# Fitting a nanobody to a Legionella winged helix-turn-helix protein

The surface this nanobody covers is a patch of strands and an adjoining C-terminal tail on a winged helix-turn-helix domain-containing protein from Legionella. The structures and effects described here all come from computer prediction, not measurement, and real binding may differ.

Target sequence: MKKKNSPDSLGNPPKNSQGYSNLKPNQRARILKAFKINPRLSTFTLRKMGIVSPAPRIGELREFHEIDTEWTDEADENGVMHHIALYVYYGKKSDLEGN

Starting nanobody: QVKLEESGGGLVQAGRSLRLSCAASEHLSNFIRTGWFRQAPGKERESVAVINNLGNIISYADSVKGRFTISRDNAKKTLYLQMNSLKPEDTAVYYCAAKSRGASGWDSWGQGTQVTVSS

Folding the sequences together gives this model.
Amino acid sequence: MKKKNSPDSLGNPPKNSQGYSNLKPNQRARILKAFKINPRLSTFTLRKMGIVSPAPRIGELREFHEIDTEWTDEADENGVMHHIALYVYYGKKSDLEGN
Amino acid sequence: QVKLEESGGGLVQAGRSLRLSCAASEHLSNFIRTGWFRQAPGKERESVAVINNLGNIISYADSVKGRFTISRDNAKKTLYLQMNSLKPEDTAVYYCAAKSRGASGWDSWGQGTQVTVSS
Repeated sequence: MKKKNSPDSLGNPPKNSQGYSNLKPNQRARILKAFKINPRLSTFTLRKMGIVSPAPRIGELREFHEIDTEWTDEADENGVMHHIALYVYYGKKSDLEGN
Repeated sequence: QVKLEESGGGLVQAGRSLRLSCAASEHLSNFIRTGWFRQAPGKERESVAVINNLGNIISYADSVKGRFTISRDNAKKTLYLQMNSLKPEDTAVYYCAAKSRGASGWDSWGQGTQVTVSS
């Protein structure tokens, strides 16, 4: 049976359930905050943070940010090695404009 | 044409230190990024340490974090790699590289300097 995680009886959406963590602007903000702690974030790390599709979010961020893609080998939860993207942050484009 | 020239490589015992230098023909801040790469025999070239043009964001490979330090002297147009607590696994040719603004990749490379770490 589908639970009523729908809006309350007045049509207001549930504020704490789905909209907060899955919005693309919130996902982009979480990625940028994580880059401040560690400038090197793999696809697996981003997925563990709840970024289901890291590549599109990184592509959106590249409009205003310098982000490289490198490749790394990481094991999944079953020990299987994957050759996956590693995203490396170098700053906002506006801050890096040359003299 | 940009020129990059590495120096400071050599043979060193495990646990010891080396400092690599890279002399550039122009100011390092003219590039969007500069850094050090390495290639061991039979392996792909990998990034080791990279610094952006402002000097405020630095990326290290996990295998060298805490042991290696990238730095630069803009007045001398020189990029450095301080390599402490060297391991045999650090044995490789080390390359200085630079990425121009707007380039799709790393477009300037030095000739490389050999680092060999004996146990």

Residues are numbered sequentially along each chain, not by an antibody scheme. The target's strands present the acidic E66, D68 and E70, the aromatic Y89 and Y90, and the basic R40, while its tail includes D95, L96 and E97. Each step alters the running best, which at first is the starting nanobody.

## The strand surface and the neighbourhood of target L96

Step 1 makes S59->Q in CDR2, and the variant is predicted to be a weaker binder than the running best. Binder S59 hydrogen bonds to target R40 and rests against R40 and Y90. Glutamine keeps touching Y90 but trades R40 for P39 and the Y89 backbone, while binder N52 loses its bond to the Y90 backbone. The longer side chain seems to fit poorly, so serine stays.

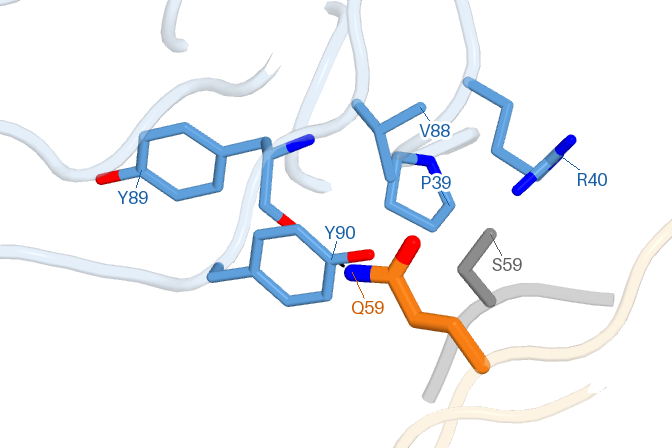
S59->Q near target P39, R40, Y89 and Y90, with the old side chain gray, the new one orange and target residues blue. Dashes in these pictures mark polar contacts in a single prediction; a bond that most other predictions lack is treated as absent in the text.

In step 2, I32->L in CDR1 raises predicted binding. Isoleucine lies against target E66 and L96, whereas leucine only grazes them, and binder N52 and N53 also lose contact with L96. These contacts do not explain the gain. L32 is carried forward.

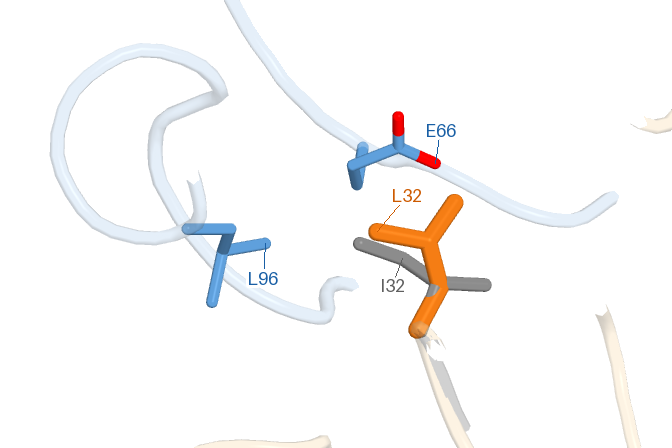
I32->L beside target E66 and L96.

Step 3 combines N30->R and T34->M in CDR1 with L54->R in CDR2, and recognition of the target is expected to improve. Neither R30 nor M34 holds a lasting target contact. At binder position 54, leucine's packing against target D95 and L96 gives way to an arginine that bonds to the D95 backbone and lies against E97. A positive charge plausibly suits this acidic tail, but this step alone cannot divide the credit. All three substitutions join the running best.

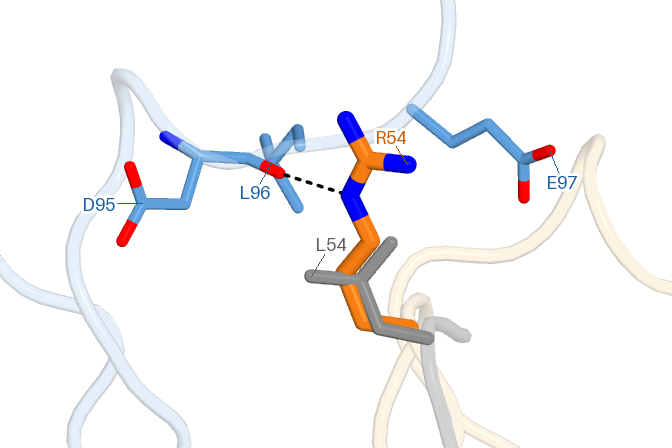
L54->R with target D95, L96 and E97.

## The tail backbone and the acidic strand residues

Step 4, N53->D in CDR2, is expected to weaken the complex greatly. In the running best, binder N53 touches target L96 and E97 and hydrogen bonds to the E97 backbone. The variant cannot be placed reliably on the target. Aspartate lacks the amide's hydrogen bond donor and probably meets repulsion from the acidic tail. N53 stays.

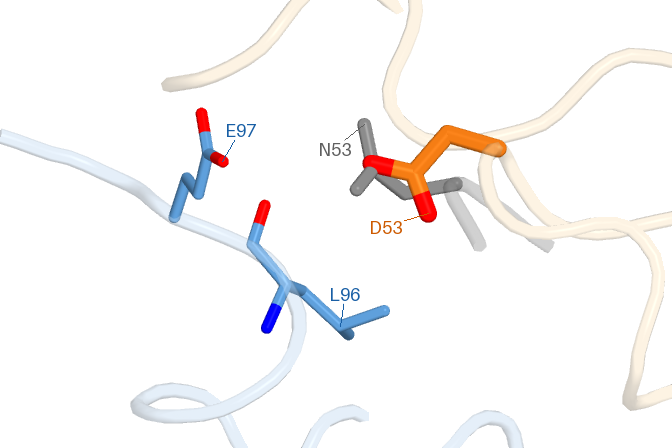
N53->D near target L96 and E97.

With R33->L in CDR1, step 5, the modelled nanobody binds much worse. Binder R33 forms salt bridges with target E66 and D68 and leans on Y90. Leucine still touches E66 and Y90 but cannot pair with either acid. A new salt bridge from binder K99 to E66 apparently fails to compensate, and R33 is kept.

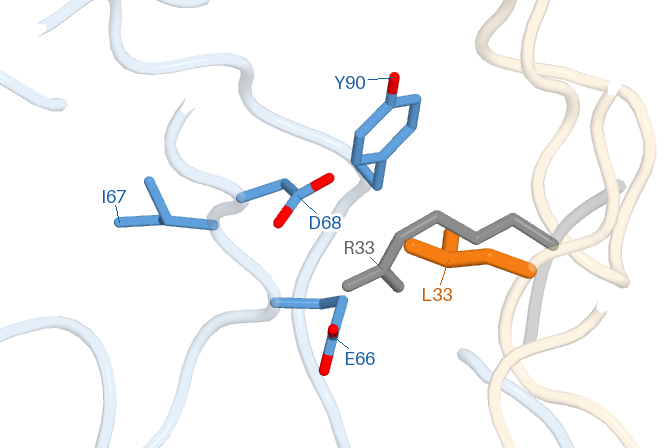
R33->L among target E66, D68 and Y90.

Step 6, N53->H, gives a far weaker predicted binder than the running best. Histidine meets target N99 instead of L96 and E97, and the bonds from binder positions 53 and 101 to the E97 backbone both disappear. Since a mostly neutral ring also fares badly, asparagine's size and bonding geometry probably matter as well as its lack of charge. The substitution is dropped.

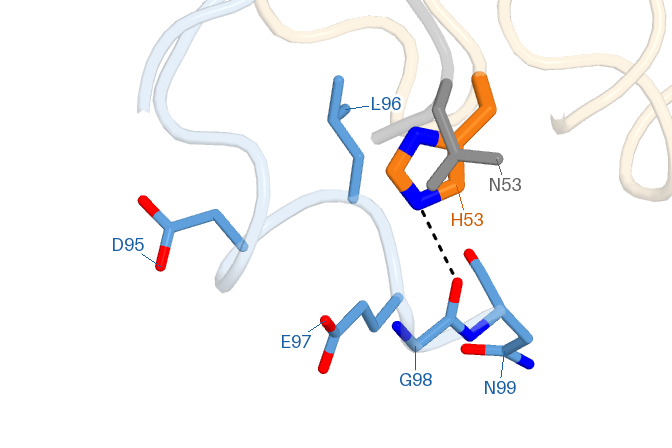
N53->H along the target segment from D95 to N99.

## Around target R40, Y90 and E97

In step 7, I58->L and S59->T in CDR2, together with W106->Y in CDR3, lower predicted binding. Binder position 58 loses a faint contact with target P39. T59 packs more widely than serine and hydrogen bonds to target Y90 instead of R40, while Y106 gains a bond to target D68. Binder N53 and R54, meanwhile, lose tail contacts. No single substitution can be blamed, and none is kept.

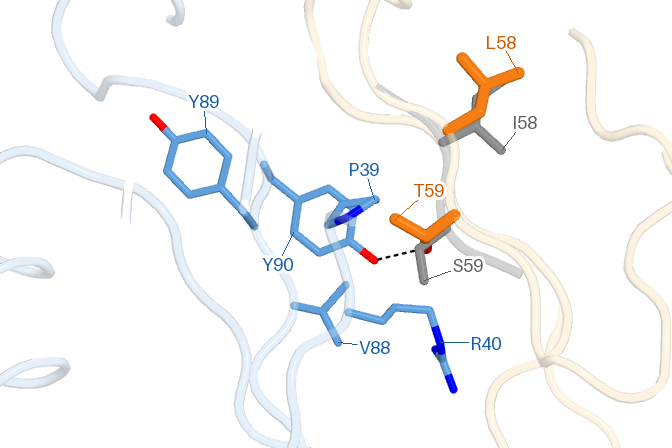
S59->T and I58->L near target P39, R40, V88 and Y90.

Should S29->R be made in CDR1, as in step 8, recognition is predicted to improve. Serine merely touches target E97, whereas arginine forms a salt bridge with it. Contacts elsewhere are unchanged, so the charge pair is the likely source of the gain. R29 enters the running best.

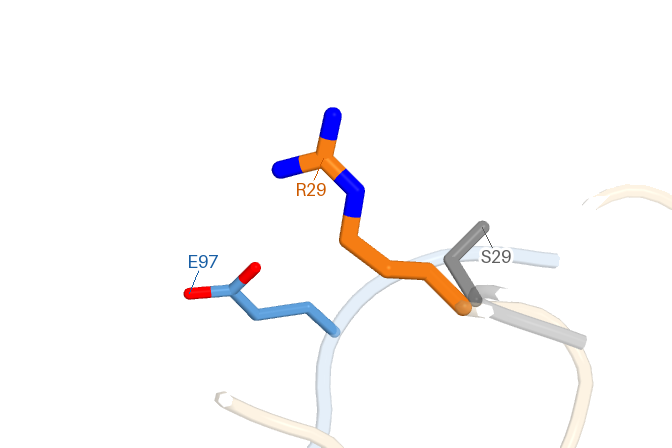
S29->R beside target E97.

Step 9, S59->Y, is expected to weaken the complex severely. Serine's place against target R40 and Y90 may be too tight for an aromatic ring, although the variant has no dependable bound structure to confirm this. Glutamine and threonine are also larger than serine, which fits that reading. S59 remains.

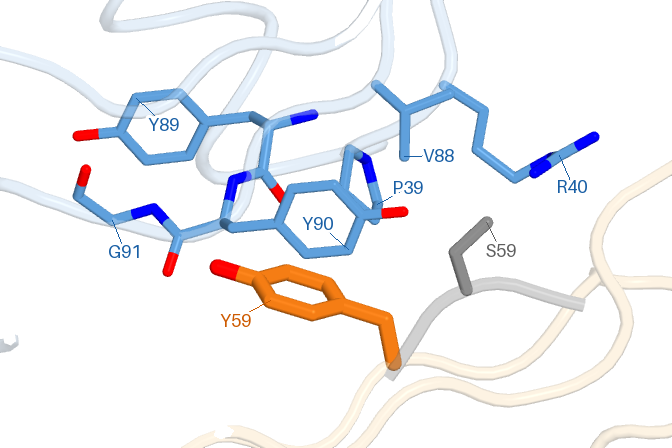
S59->Y with target P39, R40 and V88 to G91.

With V50->A in CDR2, step 10, the nanobody is computed to bind worse. Both side chains touch target Y90, but alanine offers the ring less nonpolar surface. The bonds from binder S59 to target R40 and from binder N53 to the E97 backbone are also lost, though others form. Valine may help to seat the surrounding interface, and it is retained.

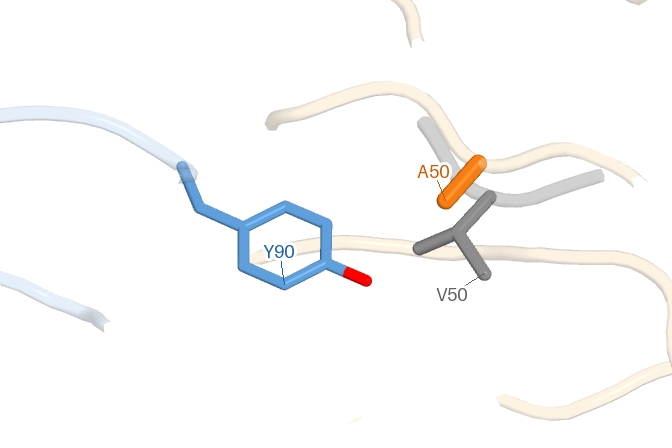
V50->A against target Y90.

## CDR1 and CDR3, from target D68 to N99

Step 11 makes K99->W in CDR3, and the variant is predicted to be a much weaker binder. Binder K99 forms a salt bridge with target D68. Tryptophan is bulky and uncharged, and either property could be responsible, since the variant's placement is too uncertain to show new contacts. K99 stays.

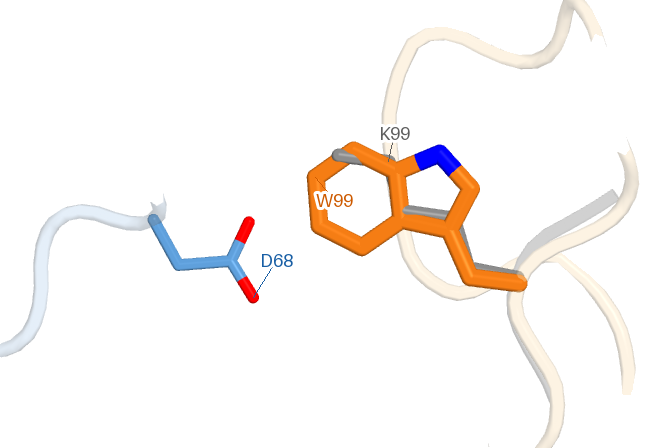
K99->W near target D68, with the variant overlaid on the earlier design's pose.

In step 12, R33->Y sharply lowers predicted binding. No trustworthy arrangement of the complex emerges. Tyrosine is large and can donate a hydrogen bond, but it presumably cannot stand in for arginine's charge pairing with target E66 and D68. The running best is unchanged.

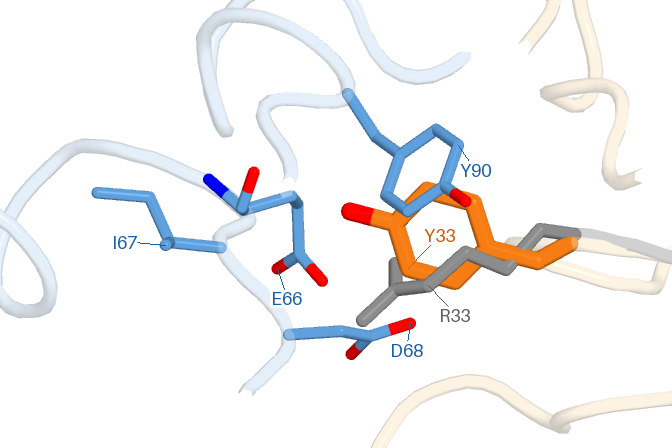
R33->Y near target E66, D68 and Y90, overlaid on the earlier design's pose.

Step 13 introduces R30->S, and recognition is expected to continue about as before. Neither side chain keeps a stable hold on the target. This suggests that R30 contributes little to the gain of step 3, and that positive charge needs a partner to be useful. The running best keeps R30.

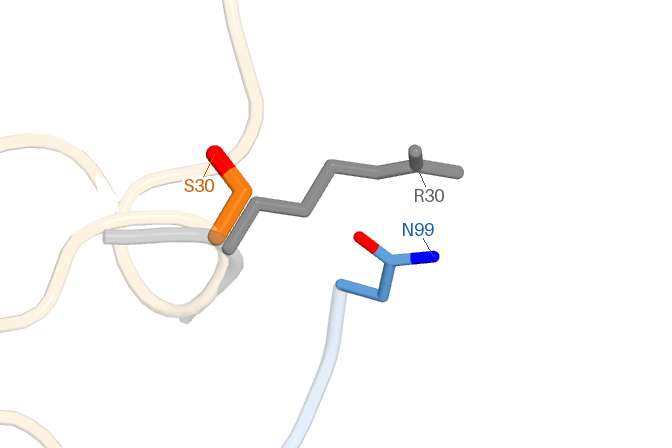
R30->S with target N99.

## Across the tail and strands

Step 14, R54->L, is expected to weaken the complex greatly. In the current running best, binder R54 lies against target D95 and forms a salt bridge with E97. Leucine returns to packing against D95 and L96, and binder N53 and R101 lose their bonds to the E97 backbone. This reversal isolates one substitution from step 3 and supports the value of R54, which is kept.

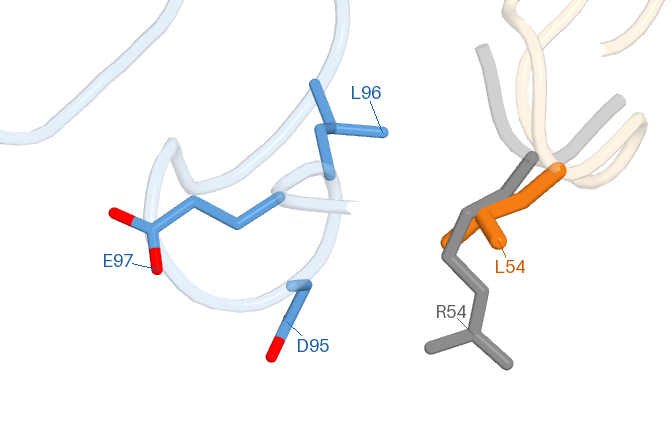
R54->L beside target D95, L96 and E97.

With R54->P, K99->E and R101->Y in place, step 15, the modelled nanobody binds far worse. The original side chains form salt bridges with target E97 and D68 and a bond to the E97 backbone, respectively. The variant finds no reliable placement. Lost positive charge, a glutamate near D68 and proline's backbone constraint could each contribute, but their effects cannot be separated. All are discarded.

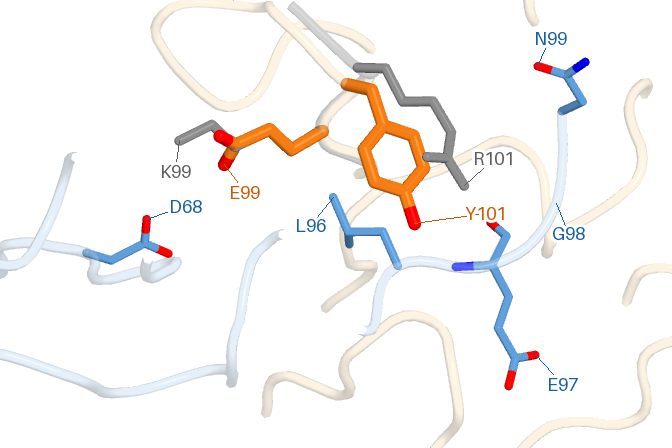
R101->Y and K99->E near target D68 and L96 to N99, overlaid on the earlier design's pose.

Step 16, R33->G, yields a far weaker predicted binder than the running best. Glycine loses the salt bridges to target E66 and D68 and only brushes Y90. Aliphatic, aromatic and minimal replacements all fare badly here, which points to arginine's combination of reach and charge. R33 remains.

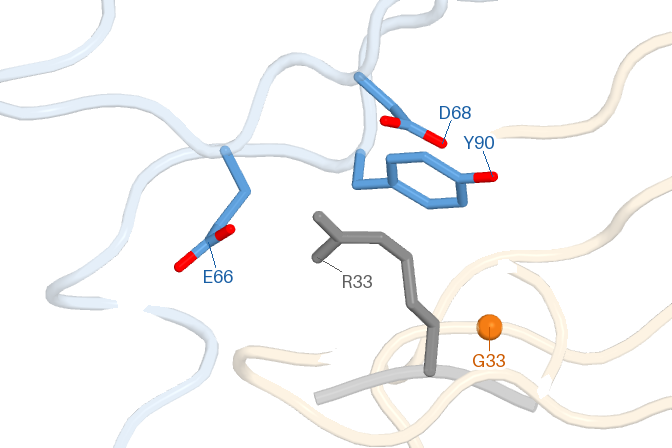
R33->G with target E66, D68 and Y90.

In step 17, R54->H greatly lowers predicted binding. Histidine bonds to the target's D95 backbone and touches L96, but the salt bridge to E97 is gone. As with leucine, binder N53 and R101 release the E97 backbone, so arginine may help to hold the tail where these residues can reach it. R54 stays.

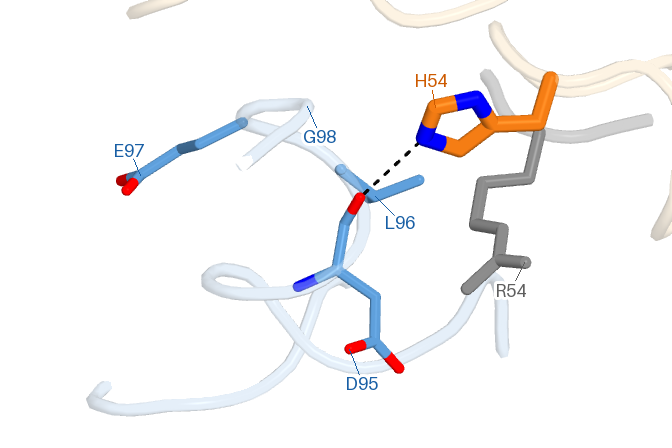
R54->H beside target D95, L96, E97 and G98.

## What this target wants from a binder

The overall best is the design from step 8, carrying S29->R, N30->R, I32->L, T34->M and L54->R. It is predicted to bind far better than the starting nanobody, and its interface is modelled with confidence.

Final nanobody: QVKLEESGGGLVQAGRSLRLSCAASEHLRRFLRMGWFRQAPGKERESVAVINNRGNIISYADSVKGRFTISRDNAKKTLYLQMNSLKPEDTAVYYCAAKSRGASGWDSWGQGTQVTVSS

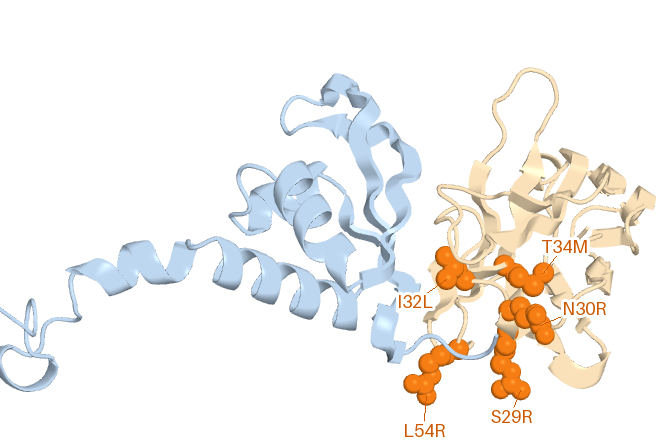
The whole final complex, with the target pale blue, the binder pale orange and side chains that differ from the start as orange spheres.

The predictions favor long, positive binder side chains placed against particular target acids: R33 against E66 and D68, K99 against D68, and R29 and R54 against E97. Binder N53 and R101 add hydrogen bonds to the E97 backbone, with asparagine strongly preferred to aspartate or histidine at position 53.

Around target Y90, the predictions favor a close fit, with nonpolar valine at binder position 50 and a small serine at 59 that bonds to target R40. Binder N52 and I57 also cover Y90, while S47 and Y60 bond to target E70 and R40, though none of these four is varied. Leucine is preferred to isoleucine at binder position 32 for unclear reasons, position 30 accepts arginine or serine, and M34 is never tested alone.

The changes to avoid, on these predictions, are removing a paired positive charge, bringing an acid up to the acidic tail, enlarging position 59 and shrinking position 50.